# Fitting a helical minibinder to a bacterial glutaredoxin-domain protein

How can a binder cover a surface where greasy side chains lie among charged ones and exposed backbone? Nonpolar groups gain from leaving water, while polar groups need new partners when they are buried. This is the problem that our target, a bacterial glutaredoxin domain-containing protein, poses to a 94-residue minibinder.

The target sequence: MIKSDSKVLIYSTSWCGPCSNAKRLLKEKGIMYVEIDIEEKGMSRGDLFNITGGRTVPQIVVDGETIGGYDNLTDLDSNGLLIS

The starting binder: GRSLEQVKAIARELAREFEKEEDREVVNRWIDEATSVEEAFYVLHVVVLMLLAIESPADKERVIALIRAGRHDEAAALAQELAERERAERRANQ

Structure prediction before any mutation:
């Protein structure tokens, strides 16, 4: 479950459709998030894997725990688990 | 999934990136105090924000001061707020 007071972090890149979709969905639900653009920060895919457990973007982290990518976020939404 | 010690190891590796020894000591003490994987993820979240999302040294010191005082929930809330503000400011300038 993700709520309006959840601490949400998204690892992204600038030319990433699923990243844009994830951010839009969170904004529509009134859920605040911090975005880390891995290219801007000079992070490799190995660094991403080491920190999150995943090698692709987006990686969505809720209260420190990685929930996965956009498909995982939409699964939560379809089950009513994105609550503002 | 990742074990408590795996998450703590990641957080310790990142903690080495803090320039000030006393900041590293404060963060490492918090890492050492974590006794569940959930707590370790919480620590890792705040460390990531301080290193990758908050650029202001003064703002980082505010978060560190709360960690030093054992006010971990407040440190996490402040770190998230500062990182969100920092990102909004960058978007406004791009």

All structures and effects here come from a predictive model, and real binding may differ. Each step mutates the parent sequence, meaning the best design so far, and is compared with it.

## The N-terminal loop and helix 5

The binder's loop residue R2 hydrogen-bonds to the backbone of target N50, I51 and T52, while its R90, in helix 5, sits near the like-charged target K41. How does R to L at position 2, with R to W at position 90, compare with the parent sequence?

It probably underperforms, so we keep the start. The model cannot place this variant reliably. Leucine cannot make arginine's side-chain hydrogen bonds, but either mutation could be responsible.

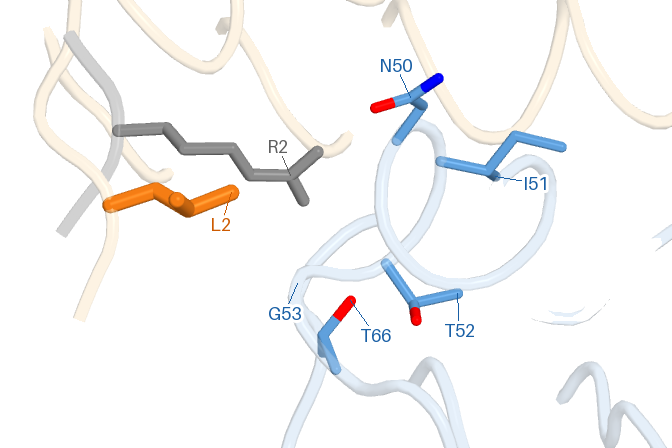
R to L at position 2, with the old side chain gray, the new one orange, and target residues including N50, I51 and T52 blue. Only one of the repeated predictions is pictured each time, with dashes for its possible hydrogen bonds; a bond that most other predictions lack is treated as absent in the text.

In helix 5, binder R87 forms salt bridges with target E35 and E40 but lies near the positive target K23. Its neighbor A88 has no steady contact. Will the target be held less tightly after R to Y at position 87 and A to E at position 88?

No, it is predicted to be held far more tightly, and both mutations carry forward. Y87 lies along target Y33, V34 and E35 and hydrogen-bonds to E35, while E88 meets target M32. Binder L49 loses contact with target V34. A neutral ring may suit this partly nonpolar strand better than a positive charge, though this step cannot divide the credit.

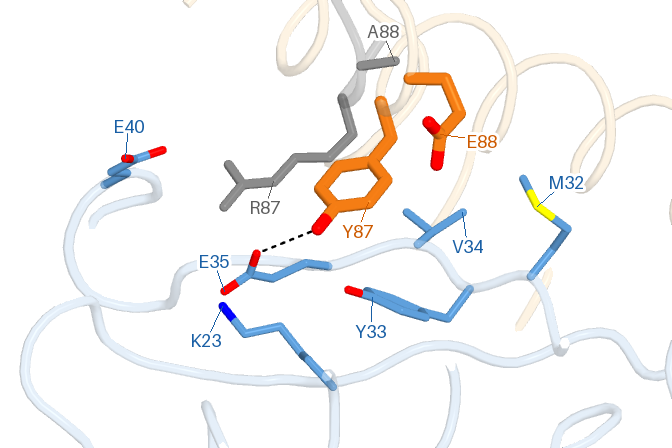
R to Y at position 87 and A to E at position 88, near target M32, Y33, V34 and E35.

One helical turn away, binder A83 rests against target V34. Does A to D at position 83 weaken or strengthen the association?

It greatly weakens the predicted association, and alanine stays. No dependable complex emerges. Aspartate would probably press a larger, charged group against valine, which offers nothing to replace the water around a carboxylate.

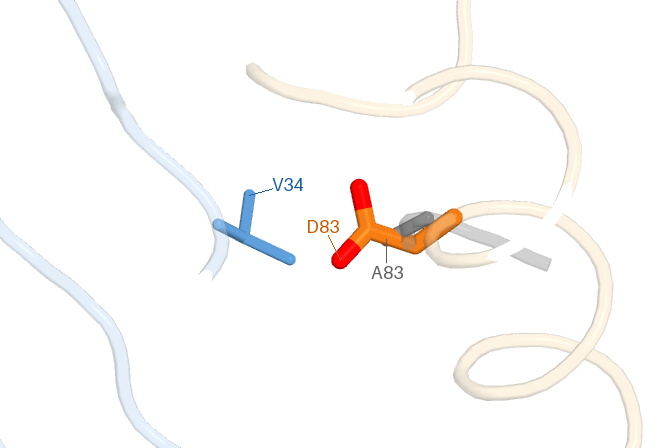
A to D at position 83, beside target V34.

## Around the target's strands and its N50–I51 patch

Binder L44, in helix 3, only grazes target I51, and binder A83 still faces target V34. How does the binder compare with the parent sequence after L to W at position 44 and A to I at position 83?

It is expected to bind far worse, so neither mutation is kept. Its position on the target becomes uncertain. Both side chains grow, which suggests crowding, but the pair cannot tell us where.

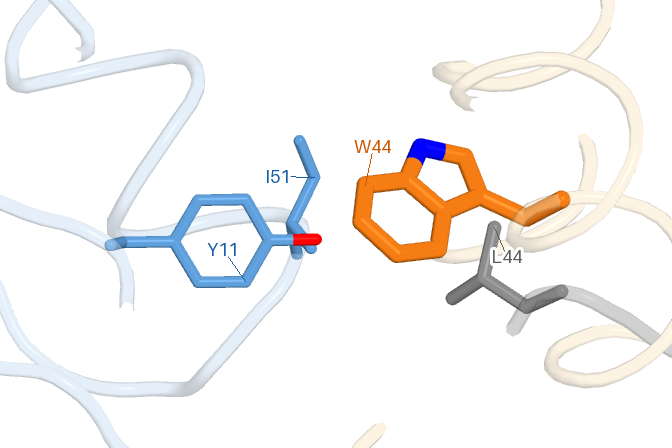
L to W at position 44, near target Y11 and I51.

In the current parent sequence, R2 hydrogen-bonds to the backbone of target N50. What verdict describes the effect of R to Q at position 2?

Decline, by prediction, and arginine remains. Q2 keeps that bond and rests on N50, and binder V48 gains contact with target Y11. These contacts do not explain the loss.

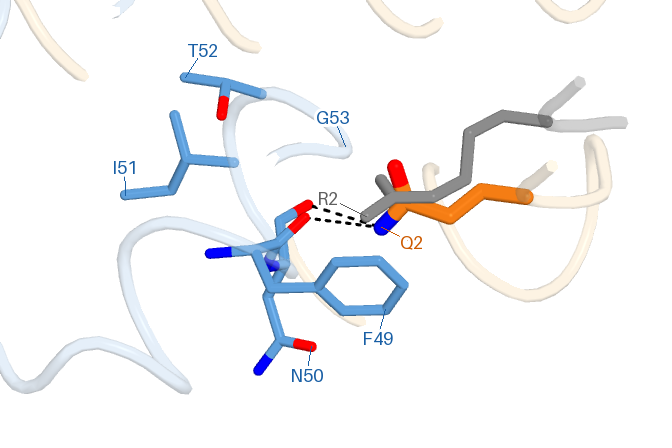
R to Q at position 2, beside target F49 through G53.

Binder H45, in helix 3, touches target L9 and G64. Binder Q80, in helix 5, leans on target K7 and hydrogen-bonds to the backbone of target V8. How does H to I at position 45, with Q to R at position 80, measure up?

It probably falls far short of the parent sequence and is dropped. The model finds no convincing arrangement. Exposed backbone needs precisely placed partners, so replacing glutamine may be costly, as may exchanging a flat ring for a branched side chain.

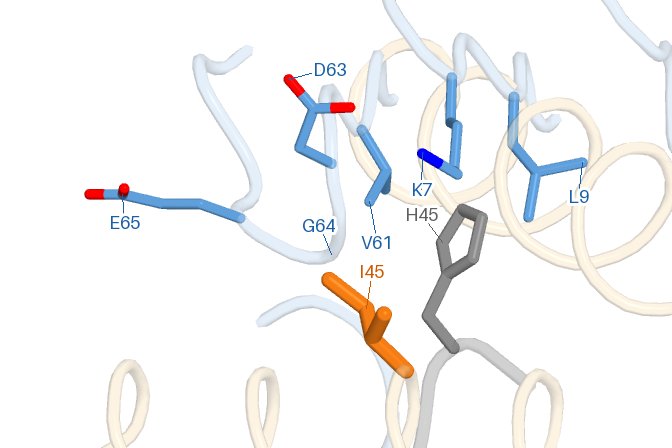
H to I at position 45, with the variant laid onto the earlier design's pose near target K7, L9 and G64.

Binder L14, in helix 1, touches target I51, while binder Y87 covers target Y33 through E35. Will the grip loosen after L to M at position 14 and Y to R at position 87?

Yes, predicted binding is much looser, and the parent sequence stands. M14 still touches I51, but R87 keeps only a contact with E35, without the hydrogen bond. Binder L49 regains target V34. Suspicion falls on position 87, although methionine could contribute.

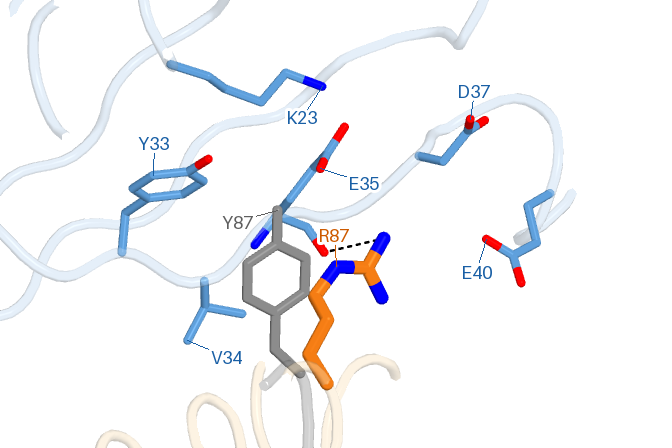
Y to R at position 87, near target K23, Y33, V34 and E35.

Consider again the methyl group of binder A83, set against target V34. Does A to I at position 83, alone, weaken or strengthen the association?

It sharply weakens the modelled association and is discarded. The binder no longer settles into a reliable position. Since both a charged and a greasy replacement fare badly, the likely constraint is space. This mutation could also account for the earlier loss alongside W44, whose own effect remains unknown.

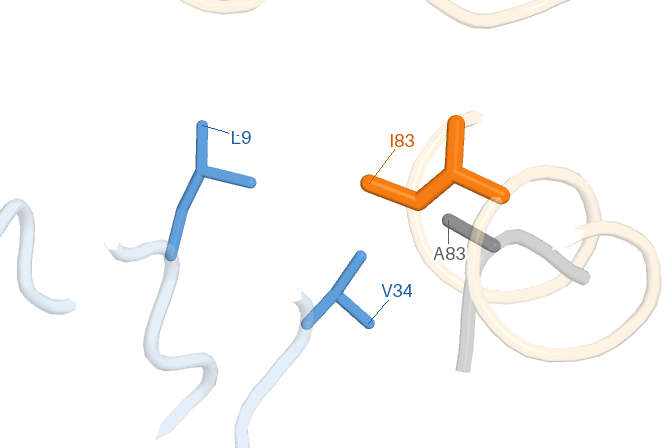
A to I at position 83, near target L9 and V34.

In helix 1, binder I10 lies against N50 of a target helix. Following I to T at position 10, how does the binder compare with the parent sequence?

It is predicted to bind better, and T10 carries forward. Threonine hydrogen-bonds to the backbone of target N50 and touches both N50 and I51, while binder R2 gains target G53. Threonine branches as isoleucine does, so it plausibly preserves the fit while its hydroxyl satisfies a polar backbone group.

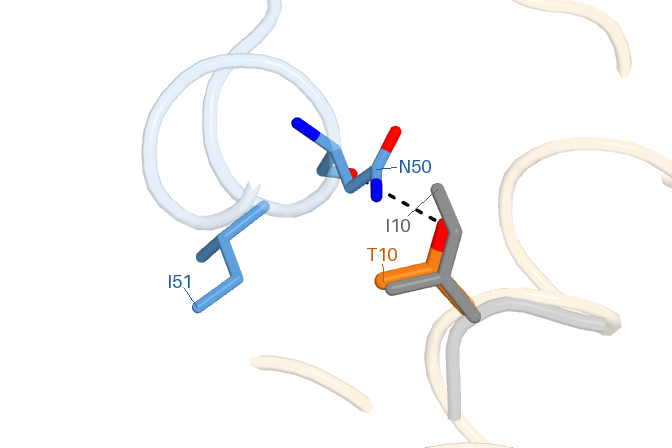
I to T at position 10, beside target N50 and I51.

## The interface from target K7 to K41

Binder A76, in helix 5, touches target K7. What effect does A to T at position 76 have on binding?

None, as computed, so alanine is retained. T76 touches the same lysine and adds no hydrogen bond to the target. A hydroxyl apparently earns little without a partner.

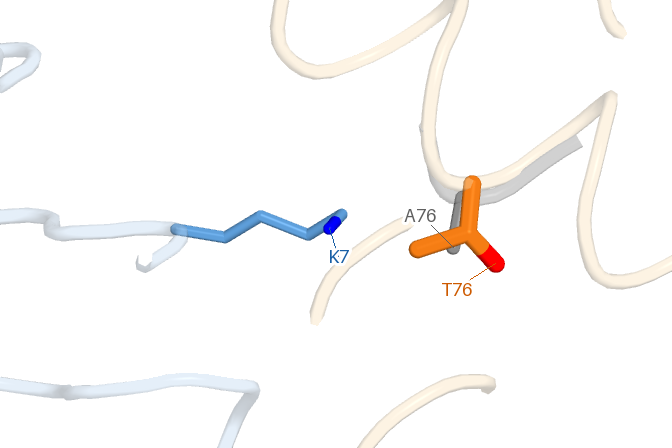
A to T at position 76, beside target K7.

Binder Y87 still spans target Y33, V34 and E35, hydrogen-bonding to the last. How does Y to R at position 87 perform on its own?

It probably underperforms by a wide margin, and tyrosine stays. R87 touches and hydrogen-bonds to Y33 and forms a salt bridge with E35, but leaves V34. Binder R2 also loses target G53, and binder E88 loses target M32. This step isolates position 87, and suggests that an exposed salt bridge is a poor substitute for a ring covering the strand.

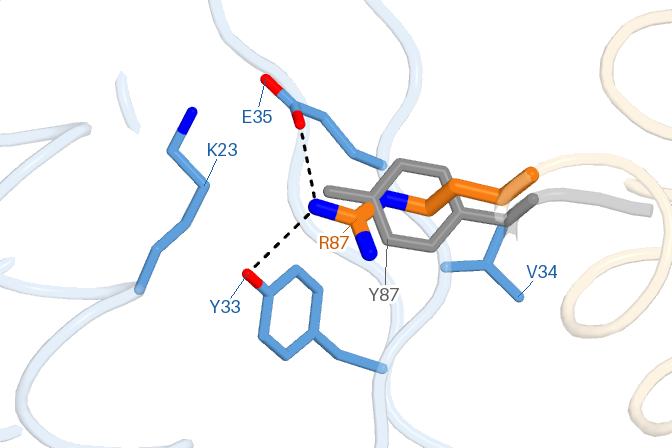
Y to R at position 87, with target K23, Y33, V34 and E35.

In helix 3, binder L52 nestles against target I36, and its backbone hydrogen-bonds to target K41. Will the target be bound less tightly after L to A at position 52?

Yes, far less tightly in the prediction, so we keep leucine. A52 preserves the backbone bond but cannot reach I36. Elsewhere, binder V48 gains target Y11 and binder A76 loses target K7. The missing hydrophobic contact with I36 is the likeliest cause.

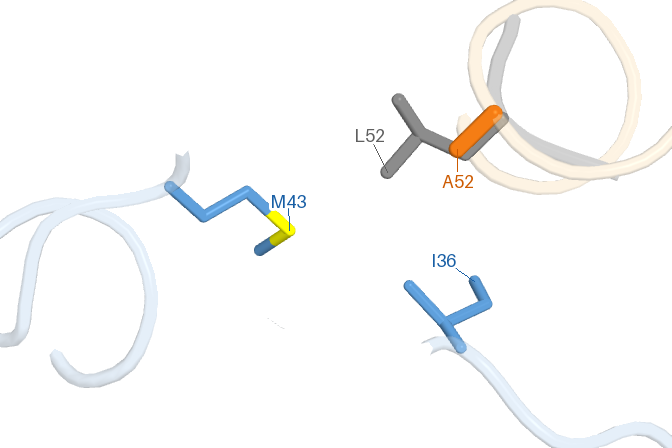
L to A at position 52, near target I36 and M43.

Binder T10 bonds to the backbone of target N50, while binder A77, in helix 5, scarcely reaches target K7. Does T to I at position 10, with A to D at position 77, weaken or strengthen the association?

It is expected to do neither, and the parent sequence is unchanged. I10 loses the hydrogen bond and its contact with target I51, and binder R2 leaves target G53, but D77 forms a salt bridge with K7. A gain may be offsetting a loss, though D77 is not tested alone.

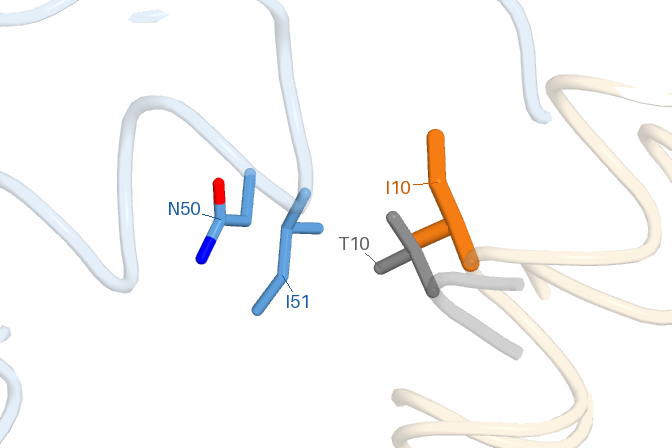
T to I at position 10, beside target N50 and I51.

Binder R90 now forms a salt bridge with target E40 while lying near target K41. After R to D at position 90, how does binding compare?

The modelled binding is comparable, and R90 stays. D90 makes no lasting contact with the target. Perhaps arginine's attraction and repulsion roughly cancel, leaving little to lose.

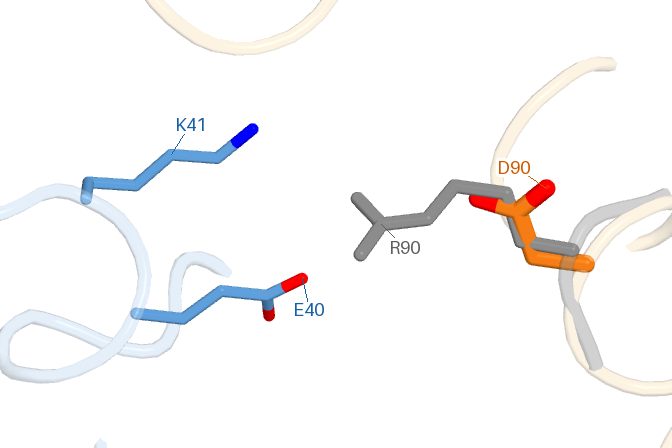
R to D at position 90, near target E40 and K41.

## Helix 3 and the target's G64 loop

Binder F41 sets its ring against target G64. Which word sums up F to N at position 41?

Improvement, according to the prediction, and N41 joins the parent sequence. It touches the same glycine, so the contacts offer no explanation. One possibility is that a small polar amide suits this loop's exposed backbone better than a bulky ring.

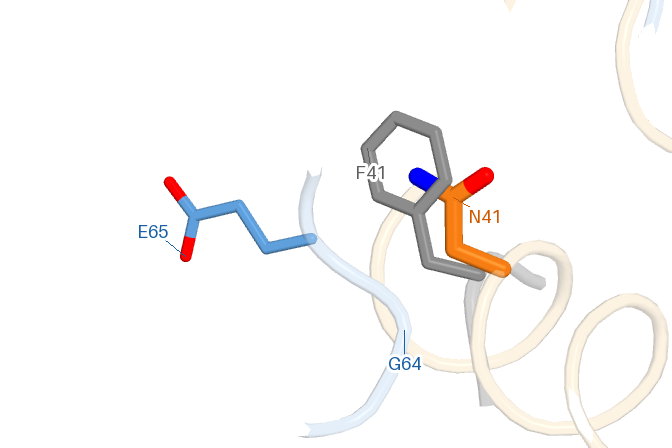
F to N at position 41, beside target G64 and E65.

A turn along the helix, binder H45 touches target K7, L9 and G64 and hydrogen-bonds to the G64 backbone. How does H to F at position 45 stand against the parent sequence?

It probably underperforms, so histidine remains. F45 keeps those neighbors and adds target V61, but loses the hydrogen bond. Binder R2 gains contact with target I51, while binder Y87 slips off target V34. Extra nonpolar contact apparently fails to repay these losses.

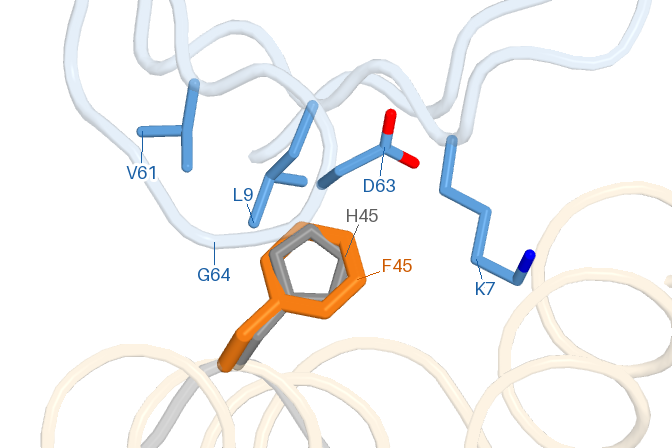
H to F at position 45, among target K7, L9, V61 and G64.

## The rim and center of the interface

Binder R2 bonds to the backbone of target N50 and I51 and rests on target T52. Will binding be less tight after R to F at position 2?

No, it is predicted to be about equally tight, and arginine is kept. F2 lies against target F49, N50 and G53. Binder V48 gains target I51, and binder Y87 adds a hydrogen bond to target Y33. Aromatic contact may substitute for arginine's interactions in a way that the smaller glutamine cannot.

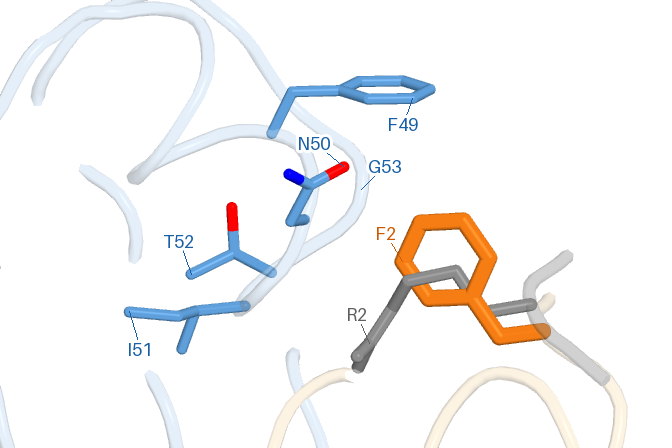
R to F at position 2, near target F49, N50 and G53.

Binder A77 just brushes target K7, and binder E88 touches target M32. Does A to Y at position 77, with E to W at position 88, weaken or strengthen the association?

Neither, in the model, so the pair is left behind. Y77 meets K7, while W88 covers target M32 and Y33 and bonds to the Y33 backbone. Binder R2 gains target F49, and binder V48 gains target Y11 and I51. However, R2 loses its bond to I51, and binder T10 loses both its bond to target N50 and its contact with I51. Gains at one end may be paid for at the other.

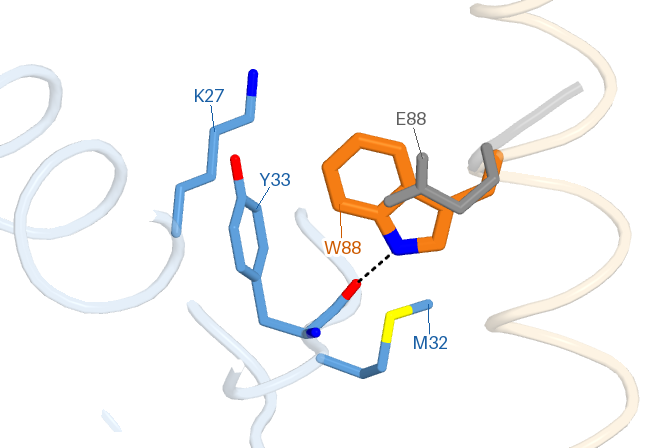
E to W at position 88, near target K27, M32 and Y33.

Binder T10 holds the backbone of target N50, and binder V48, in helix 3, lightly contacts target L9, Y11, I36 and I51. How does the binder compare after T to G at position 10 and V to D at position 48?

It is expected to bind far worse, and both mutations are dropped. The model yields no trustworthy placement. Glycine removes a hydroxyl and can loosen a helix, while aspartate brings charge into a hydrophobic patch. Either could do the damage.

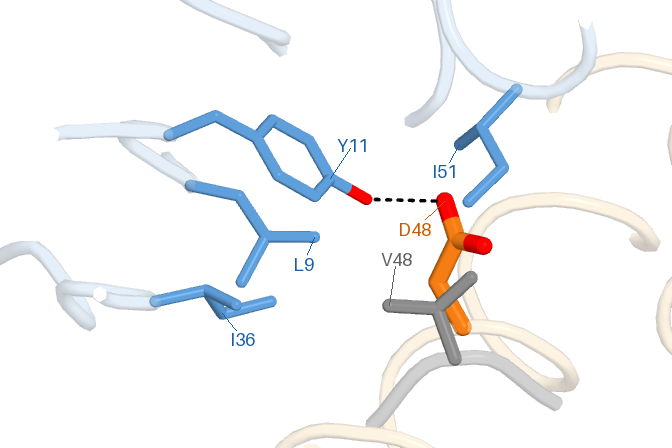
V to D at position 48, among target L9, Y11, I36 and I51.

## The whole interface

The best design carries I to T at position 10, F to N at position 41, R to Y at position 87 and A to E at position 88. Its interface is confidently modelled, and it is predicted to bind far better than the start.

Its sequence: GRSLEQVKATARELAREFEKEEDREVVNRWIDEATSVEEANYVLHVVVLMLLAIESPADKERVIALIRAGRHDEAAALAQELAEREYEERRANQ

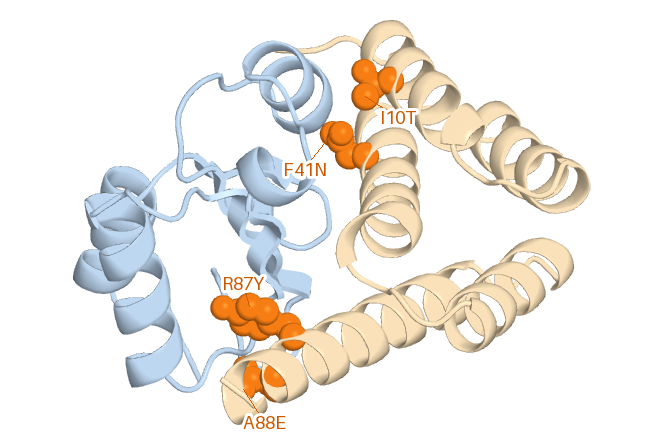
The final complex, with the target pale blue, the binder pale orange and the side chains that differ from the start as orange spheres.

So what does this target want? Along target Y33 through I36, the predictions favor tyrosine at binder position 87, a tiny alanine at 83 and a leucine at 52 long enough to reach I36. Where the target presents backbone, they favor compact polar binder residues: threonine at 10 facing target N50, and asparagine at 41 and histidine at 45 facing target G64. Binder Q80 also bonds to backbone, though its contribution is never isolated.

Binder position 2 does about as well with phenylalanine as with arginine, and positions 76, 77, 88 and 90 appear tolerant of the replacements tried. The predictions argue against bulk or charge at 83, arginine at 87, alanine at 52, phenylalanine at 45 and glutamine at 2. Less certainly, they favor keeping charge out of position 48, which faces the target's hydrophobic center.